The starting design is an 86-residue minibinder that rests two helices against its target, a DUF982 domain-containing protein from Hyphomicrobiales. All structures and binding effects described here come from computation, not measurement, and may be mistaken.

Target sequence: MSDWHFATPVRLTFGPSQQRMITNAWEAVEVLLRDWPGRRDHRYKLALVACQDALEGFRSGRIARKALVRAARMAGFGVSSR

Starting design: MAKKKKKKKSSKDEKKLKKILRMIRKILRFLLFAPDSSKKVIKKLFKLIKYAKDLAKGYEHFDRIIKLYLATADLLYEEKEEKEKE

The predicted pose of the binder on its target:
Amino acid sequence: MSDWHFATPVRLTFGPSQQRMITNAWEAVEVLLRDWPGRRDHRYKLALVACQDALEGFRSGRIARKALVRAARMAGFGVSSR
Amino acid sequence: MAKKKKKKKSSKDEKKLKKILRMIRKILRFLLFAPDSSKKVIKKLFKLIKYAKDLAKGYEHFDRIIKLYLATADLLYEEKEEKEKE
Repeated sequence: MSDWHFATPVRLTFGPSQQRMITNAWEAVEVLLRDWPGRRDHRYKLALVACQDALEGFRSGRIARKALVRAARMAGFGVSSR
Repeated sequence: MAKKKKKKKSSKDEKKLKKILRMIRKILRFLLFAPDSSKKVIKKLFKLIKYAKDLAKGYEHFDRIIKLYLATADLLYEEKEEKEKE
């Protein structure tokens, strides 16, 4: 069993009416690959790798969540756990 | 303790698939952080992903991972196309 779930959800706010609730590494990778409206900078790439590693069990969901939050903050997106 | 997931089909096939997925992951990481690599490397990656996809039939978890790696490779290929059009 892989631990790709986030202990606490992450709500990403990309714009006034653009929000995504993310609860695990699968959802995180999907957002990073399909719905990421910002630059794909170094933090983005680290987040993508960390979340993919979590799906294969090489990294915890906690570390993946942290990487996603850091990438979102670098991109200027809103981040909350609500 | 995590245990027996590999009994269902052939453990030999599952081992081969895990090896191939590790290789795909390493190539993808290289391409993500070394953007000067050629489209030729990405095309070879597509062939490896296609092979893994065929092997992963019947392994839902691996199939989902492979689809995400394919999407990552597509993203990288599209970025190379845009840079060459500059």

On the binder's helix 1, R25 forms salt bridges with the target's D53 and E56, while R29, L32 and F33 lie along the target helix running from H42 to V49 and beyond. On helix 3, H61, R64, I65 and L68 gather around the target's W26. Farther along, Y69 and T72 hydrogen-bond to the target's E56 and Q52, respectively, and L75 meets its R40. Each candidate carries one mutation to the working design, the best design so far, and is compared with it.

## Candidate 1: S10T

S10T is predicted to leave binding about unchanged. Neither serine nor threonine at this helix 1 position keeps in contact with the target, so the added methyl group has little to act on. The starting design remains the working design.

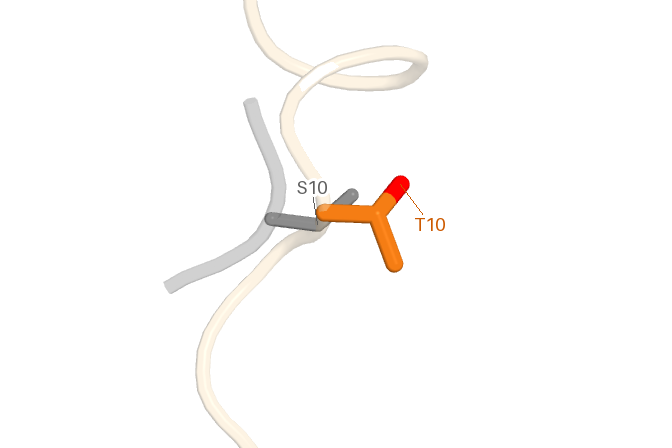
S10T, with no target residue near enough to draw; close-ups show the old side chain in gray, the new one in orange and target residues in blue. Here and below, any dashes link polar atoms that lie close in one sampled model; the description keeps to bonds found in a majority of the models.

## Candidate 2: I65A

I65A is predicted to weaken binding sharply. Isoleucine on helix 3 nestles against the target's W26, L55 and E56, whereas alanine only grazes E56. The binder's Y69 also loses its packing against the target's Q52. Trimming the side chain probably leaves a hydrophobic patch poorly covered, so I65 stays.

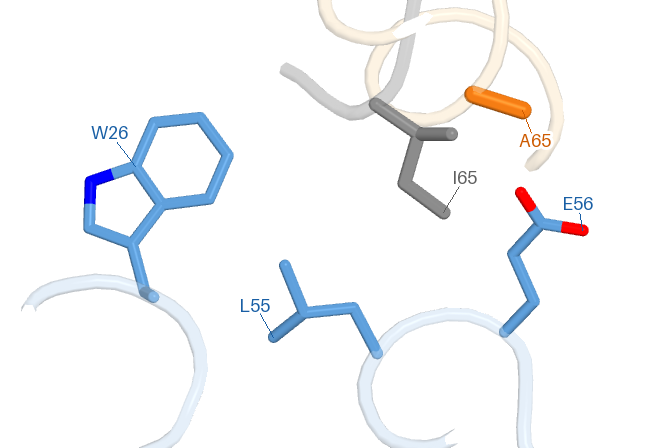
I65A beside the target's W26, L55 and E56.

## Candidate 3: A71E

A71E is computed to be favorable. Alanine on helix 3 only brushes the target's L33, but glutamate reaches the neighboring R34 and forms a salt bridge. A close approach of like charges, between the binder's R29 and the target's R59, also disappears. The likeliest source of the gain is that a nearly idle position now complements a target charge. E71 enters the working design.

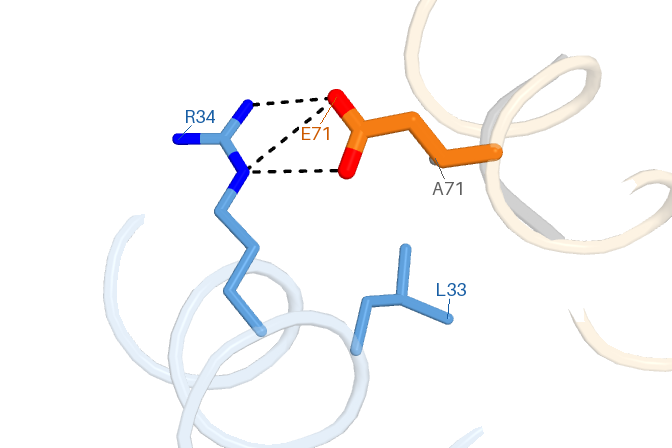
A71E with the target's L33 and R34.

## Candidate 4: L21S

With L21S, the candidate scores about level with the working design. Leucine on helix 1 makes only glancing contact with the target's E56, and serine hydrogen-bonds to it. However, the binder's R29 moves back near the target's R59. The new bond may be worth little where water can compete for the same partners. L21 is retained.

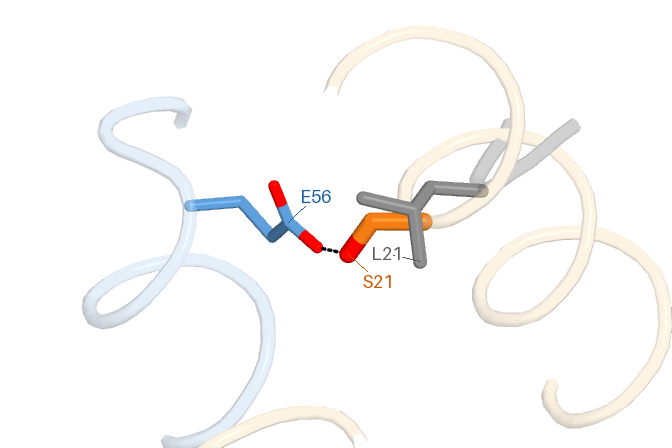
L21S next to the target's E56.

## Candidate 5: L75F

L75F scores below the working design. Both leucine and phenylalanine lean on the target's R40 from helix 3, so the larger ring gains no new partner. The contacts do not explain the drop, and leucine stays.

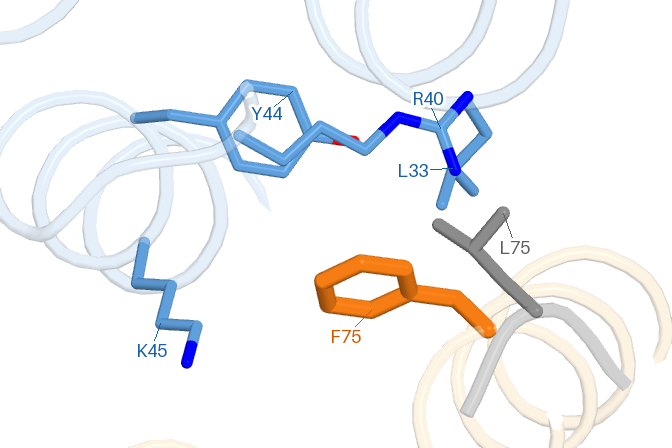
L75F among the target's L33, R40, Y44 and K45.

## Candidate 6: R22S

R22S is computed to be roughly neutral. In this design, neither arginine nor serine at this helix 1 position holds a lasting contact with the target, which probably explains why the charge is dispensable. Only some packing around the binder's L32 and F33 shifts. The working design keeps R22.

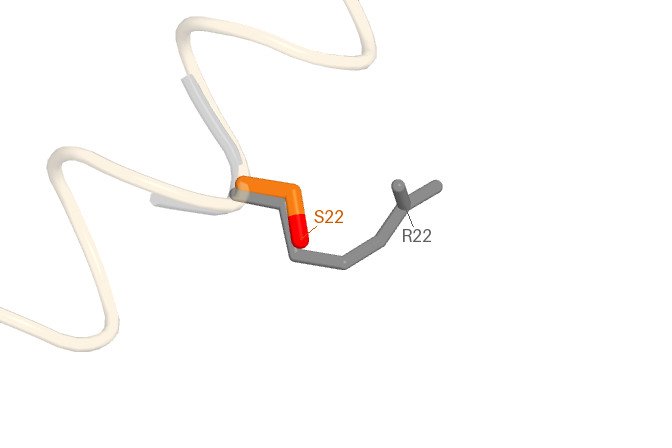
R22S, with no target residue close enough to be shown.

## Candidate 7: R25H

R25H is predicted to strengthen binding. In the working design, R25 on helix 1 pairs with the target's E56 and lies against F58. Histidine settles instead against V49, Q52 and D53, hydrogen-bonding to Q52 and D53.

The binder's R22, about one helical turn away, now forms salt bridges with D53 and E56 and covers F58. The compact histidine apparently makes room for this arginine to take over the acidic patch while adding polar contacts of its own. H25 joins E71 in the working design.

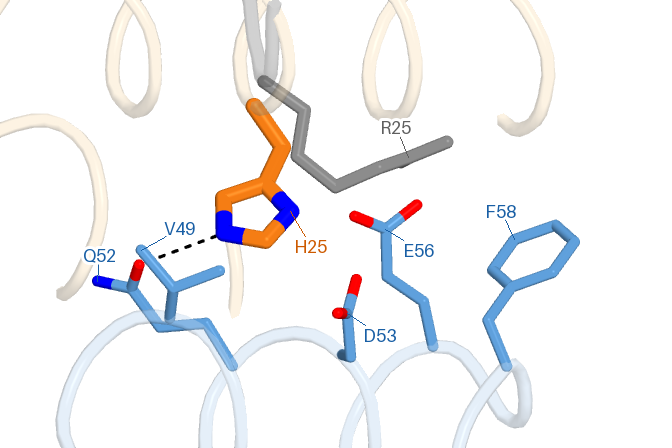
R25H with the target's V49, Q52, D53, E56 and F58.

## Candidate 8: L21R

L21R is computed to be unfavorable. Arginine makes a salt bridge with the target's E56, which leucine hardly reaches. But the binder's R22 loses its bridge to D53, and H25 gives up its contact with V49 and its hydrogen bond to Q52. A second arginine may crowd an acidic patch that is already well served. The mutation is dropped.

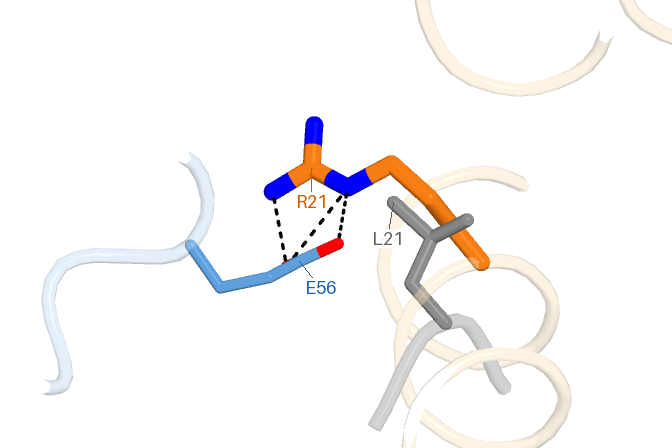
L21R beside the target's E56.

## Candidate 9: R22Q

R22Q is predicted to destabilize the complex substantially. Glutamine still lies against the target's F58, but it has no charge to sustain the salt bridges with D53 and E56. The hydrogen bond from the binder's H25 to Q52 goes too. Covering F58 seems insufficient without the positive charge, and R22 stays.

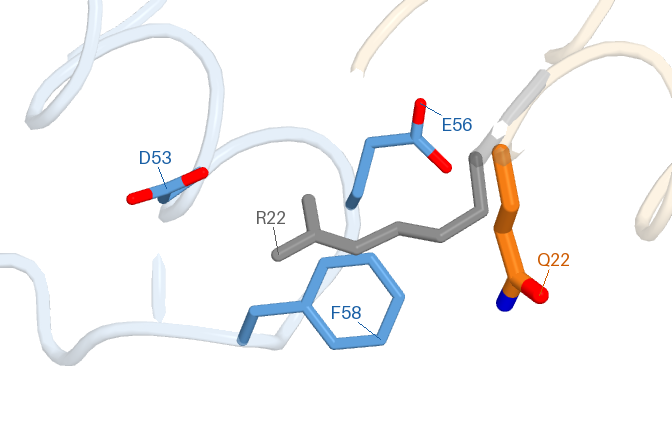
R22Q facing the target's D53, E56 and F58.

## Candidate 10: L75F

Tried again with H25 in place, L75F is predicted to weaken binding. This time the ring touches the target's Y44 and K45 as well as R40. Over on helix 1, however, the binder's R22 loses its salt bridges to D53 and E56. The bulkier residue may fit this site less comfortably, though the contacts offer no single explanation for both L75F results. Leucine is kept.

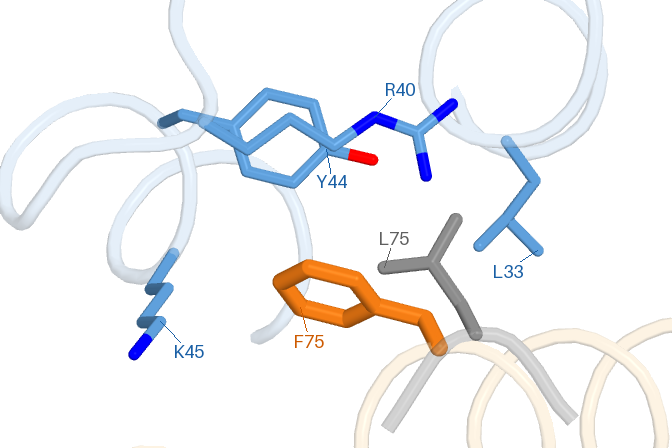
L75F with the target's L33, R40, Y44 and K45.

## Candidate 11: L21S

L21S, now in the presence of H25, again has little predicted effect on binding. Serine replaces leucine's faint contact with a hydrogen bond to the target's E56. Meanwhile the binder's R22 loses its bridge to D53 and gains a bond to the E56 backbone, and H25 shifts from V49 toward E56 and F58. The gains and losses appear to cancel, so the working design is unchanged.

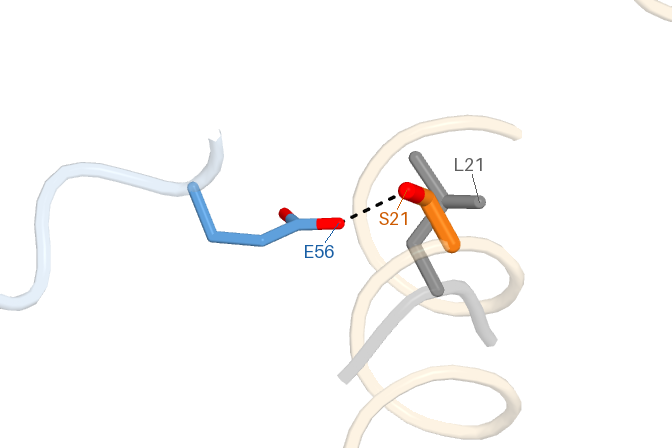
L21S near the target's E56.

## Candidate 12: R22S

This time R22S scores far below the working design. Serine only skims the target's E56 and F58 and cannot replace arginine's salt bridges to D53 and E56. The binder's H25 also loses its bond to Q52.

The same mutation is neutral in candidate 6, where R25 engages the acidic patch. With histidine at 25, that job appears to rest on R22, which is retained. A position's importance can change when a neighbor is mutated.

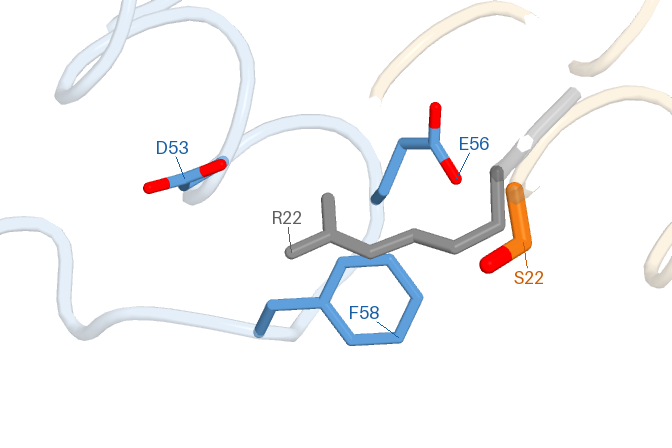
R22S opposite the target's D53, E56 and F58.

## Candidate 13: E71W

E71W is computed to be strongly unfavorable. Tryptophan rests against the target's L33 and R34 but forfeits the salt bridge to R34. Other pairs break as well: the binder's R22 with D53 and E56, and its R64 with the target's E30, a bridge present in the working design. Extra surface contact seems a poor trade for these charge interactions, and E71 stays.

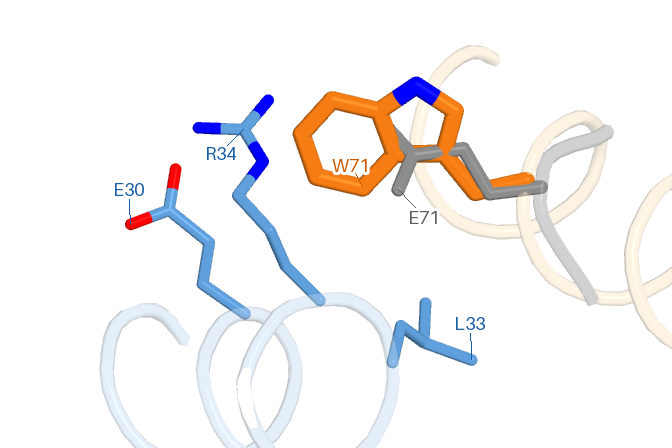
E71W alongside the target's E30, L33 and R34.

## Candidate 14: L32P

L32P is predicted to weaken binding by a wide margin. Leucine sits against the target's K45 and L48, with a backbone hydrogen bond to K45. Proline keeps only the packing against K45, and the binder's R22 loses its salt bridges. Proline lacks a backbone amide hydrogen and tends to distort helices, so it may also unsettle this part of helix 1. L32 is retained.

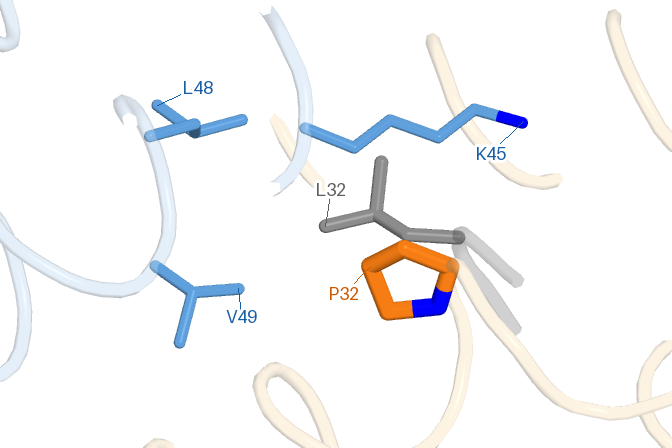
L32P with the target's K45, L48 and V49.

## Candidate 15: F33R

F33R is predicted to destabilize the complex. Phenylalanine on helix 1 lies across the target's H42, K45 and L46, while arginine leaves those contacts and merely brushes V49. A flexible cation is probably a poor substitute for a flat hydrophobic ring here, especially near the positively charged K45. The working design keeps F33.

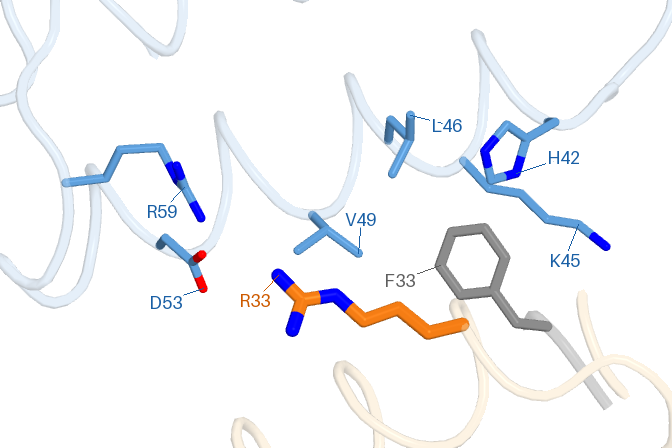
F33R with the target's H42, K45, L46, V49, D53 and R59.

## Candidate 16: R64K

R64K scores far below the working design. Both side chains lie against the target's W26 from helix 3, but only arginine also forms a salt bridge with E30. The binder's R22 loses its bridges too. Although the charge is conserved, lysine may lack the reach and broad, flat tip needed to engage W26 and E30 together. R64 stays.

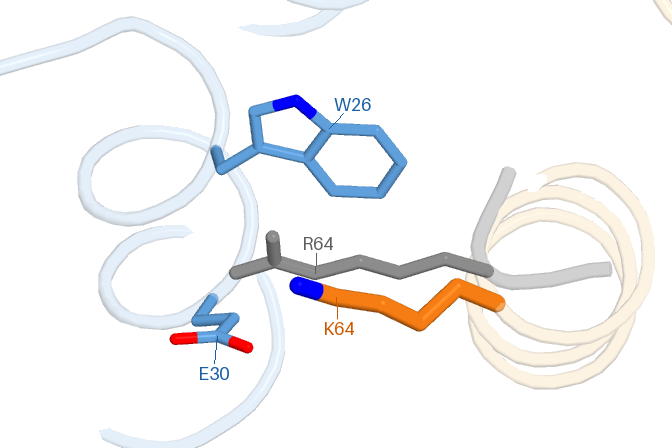
R64K next to the target's W26 and E30.

## Candidate 17: E71F

E71F is computed to be highly unfavorable. Like tryptophan, phenylalanine contacts the target's L33 and R34 at the cost of the salt bridge to R34. The binder's R64 again loses E30, and R22 loses E56. Glutamate outscores alanine and both aromatics, suggesting that charge matters more than bulk here. E71 is kept.

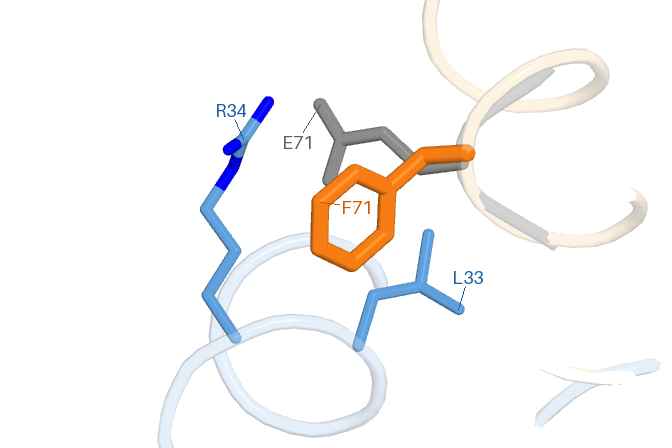
E71F beside the target's L33 and R34.

## The final design

The best design overall is candidate 7, which carries A71E and R25H. It scores far above the starting design, and its interface is predicted with confidence.

Final design: MAKKKKKKKSSKDEKKLKKILRMIHKILRFLLFAPDSSKKVIKKLFKLIKYAKDLAKGYEHFDRIIKLYLETADLLYEEKEEKEKE

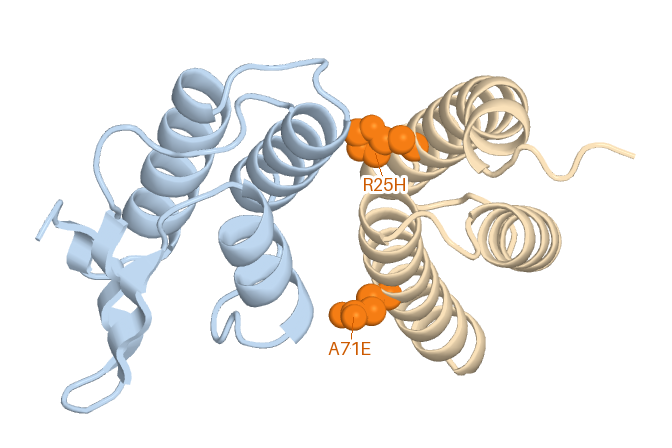
The whole final complex, with the target in pale blue, the binder in pale orange and side chains that differ from the start as orange spheres.

## What this target wants

The predictions favor hydrophobic contacts flanked by matched charges. On the binder, I65 supplies nonpolar bulk against the target's W26 and L55, L32 covers K45 and L48, and F33 spans H42, K45 and L46. H61, L68, Y69 and T72 also line the modelled interface, but no candidate tests them.

For polar contacts, the favored binder residues are glutamate at 71 opposite the target's R34, arginine at 64 for W26 and E30, and histidine at 25 for Q52 and D53. With that histidine present, position 22 needs arginine to engage D53 and E56.

The predictions argue against alanine at 65, proline at 32, arginine at 21 or 33, lysine at 64, aromatics at 71, phenylalanine in place of L75, and neutral replacements for R22 alongside H25. Threonine at 10 and serine at 21 make little computed difference. A new contact is best judged together with the existing ones it displaces.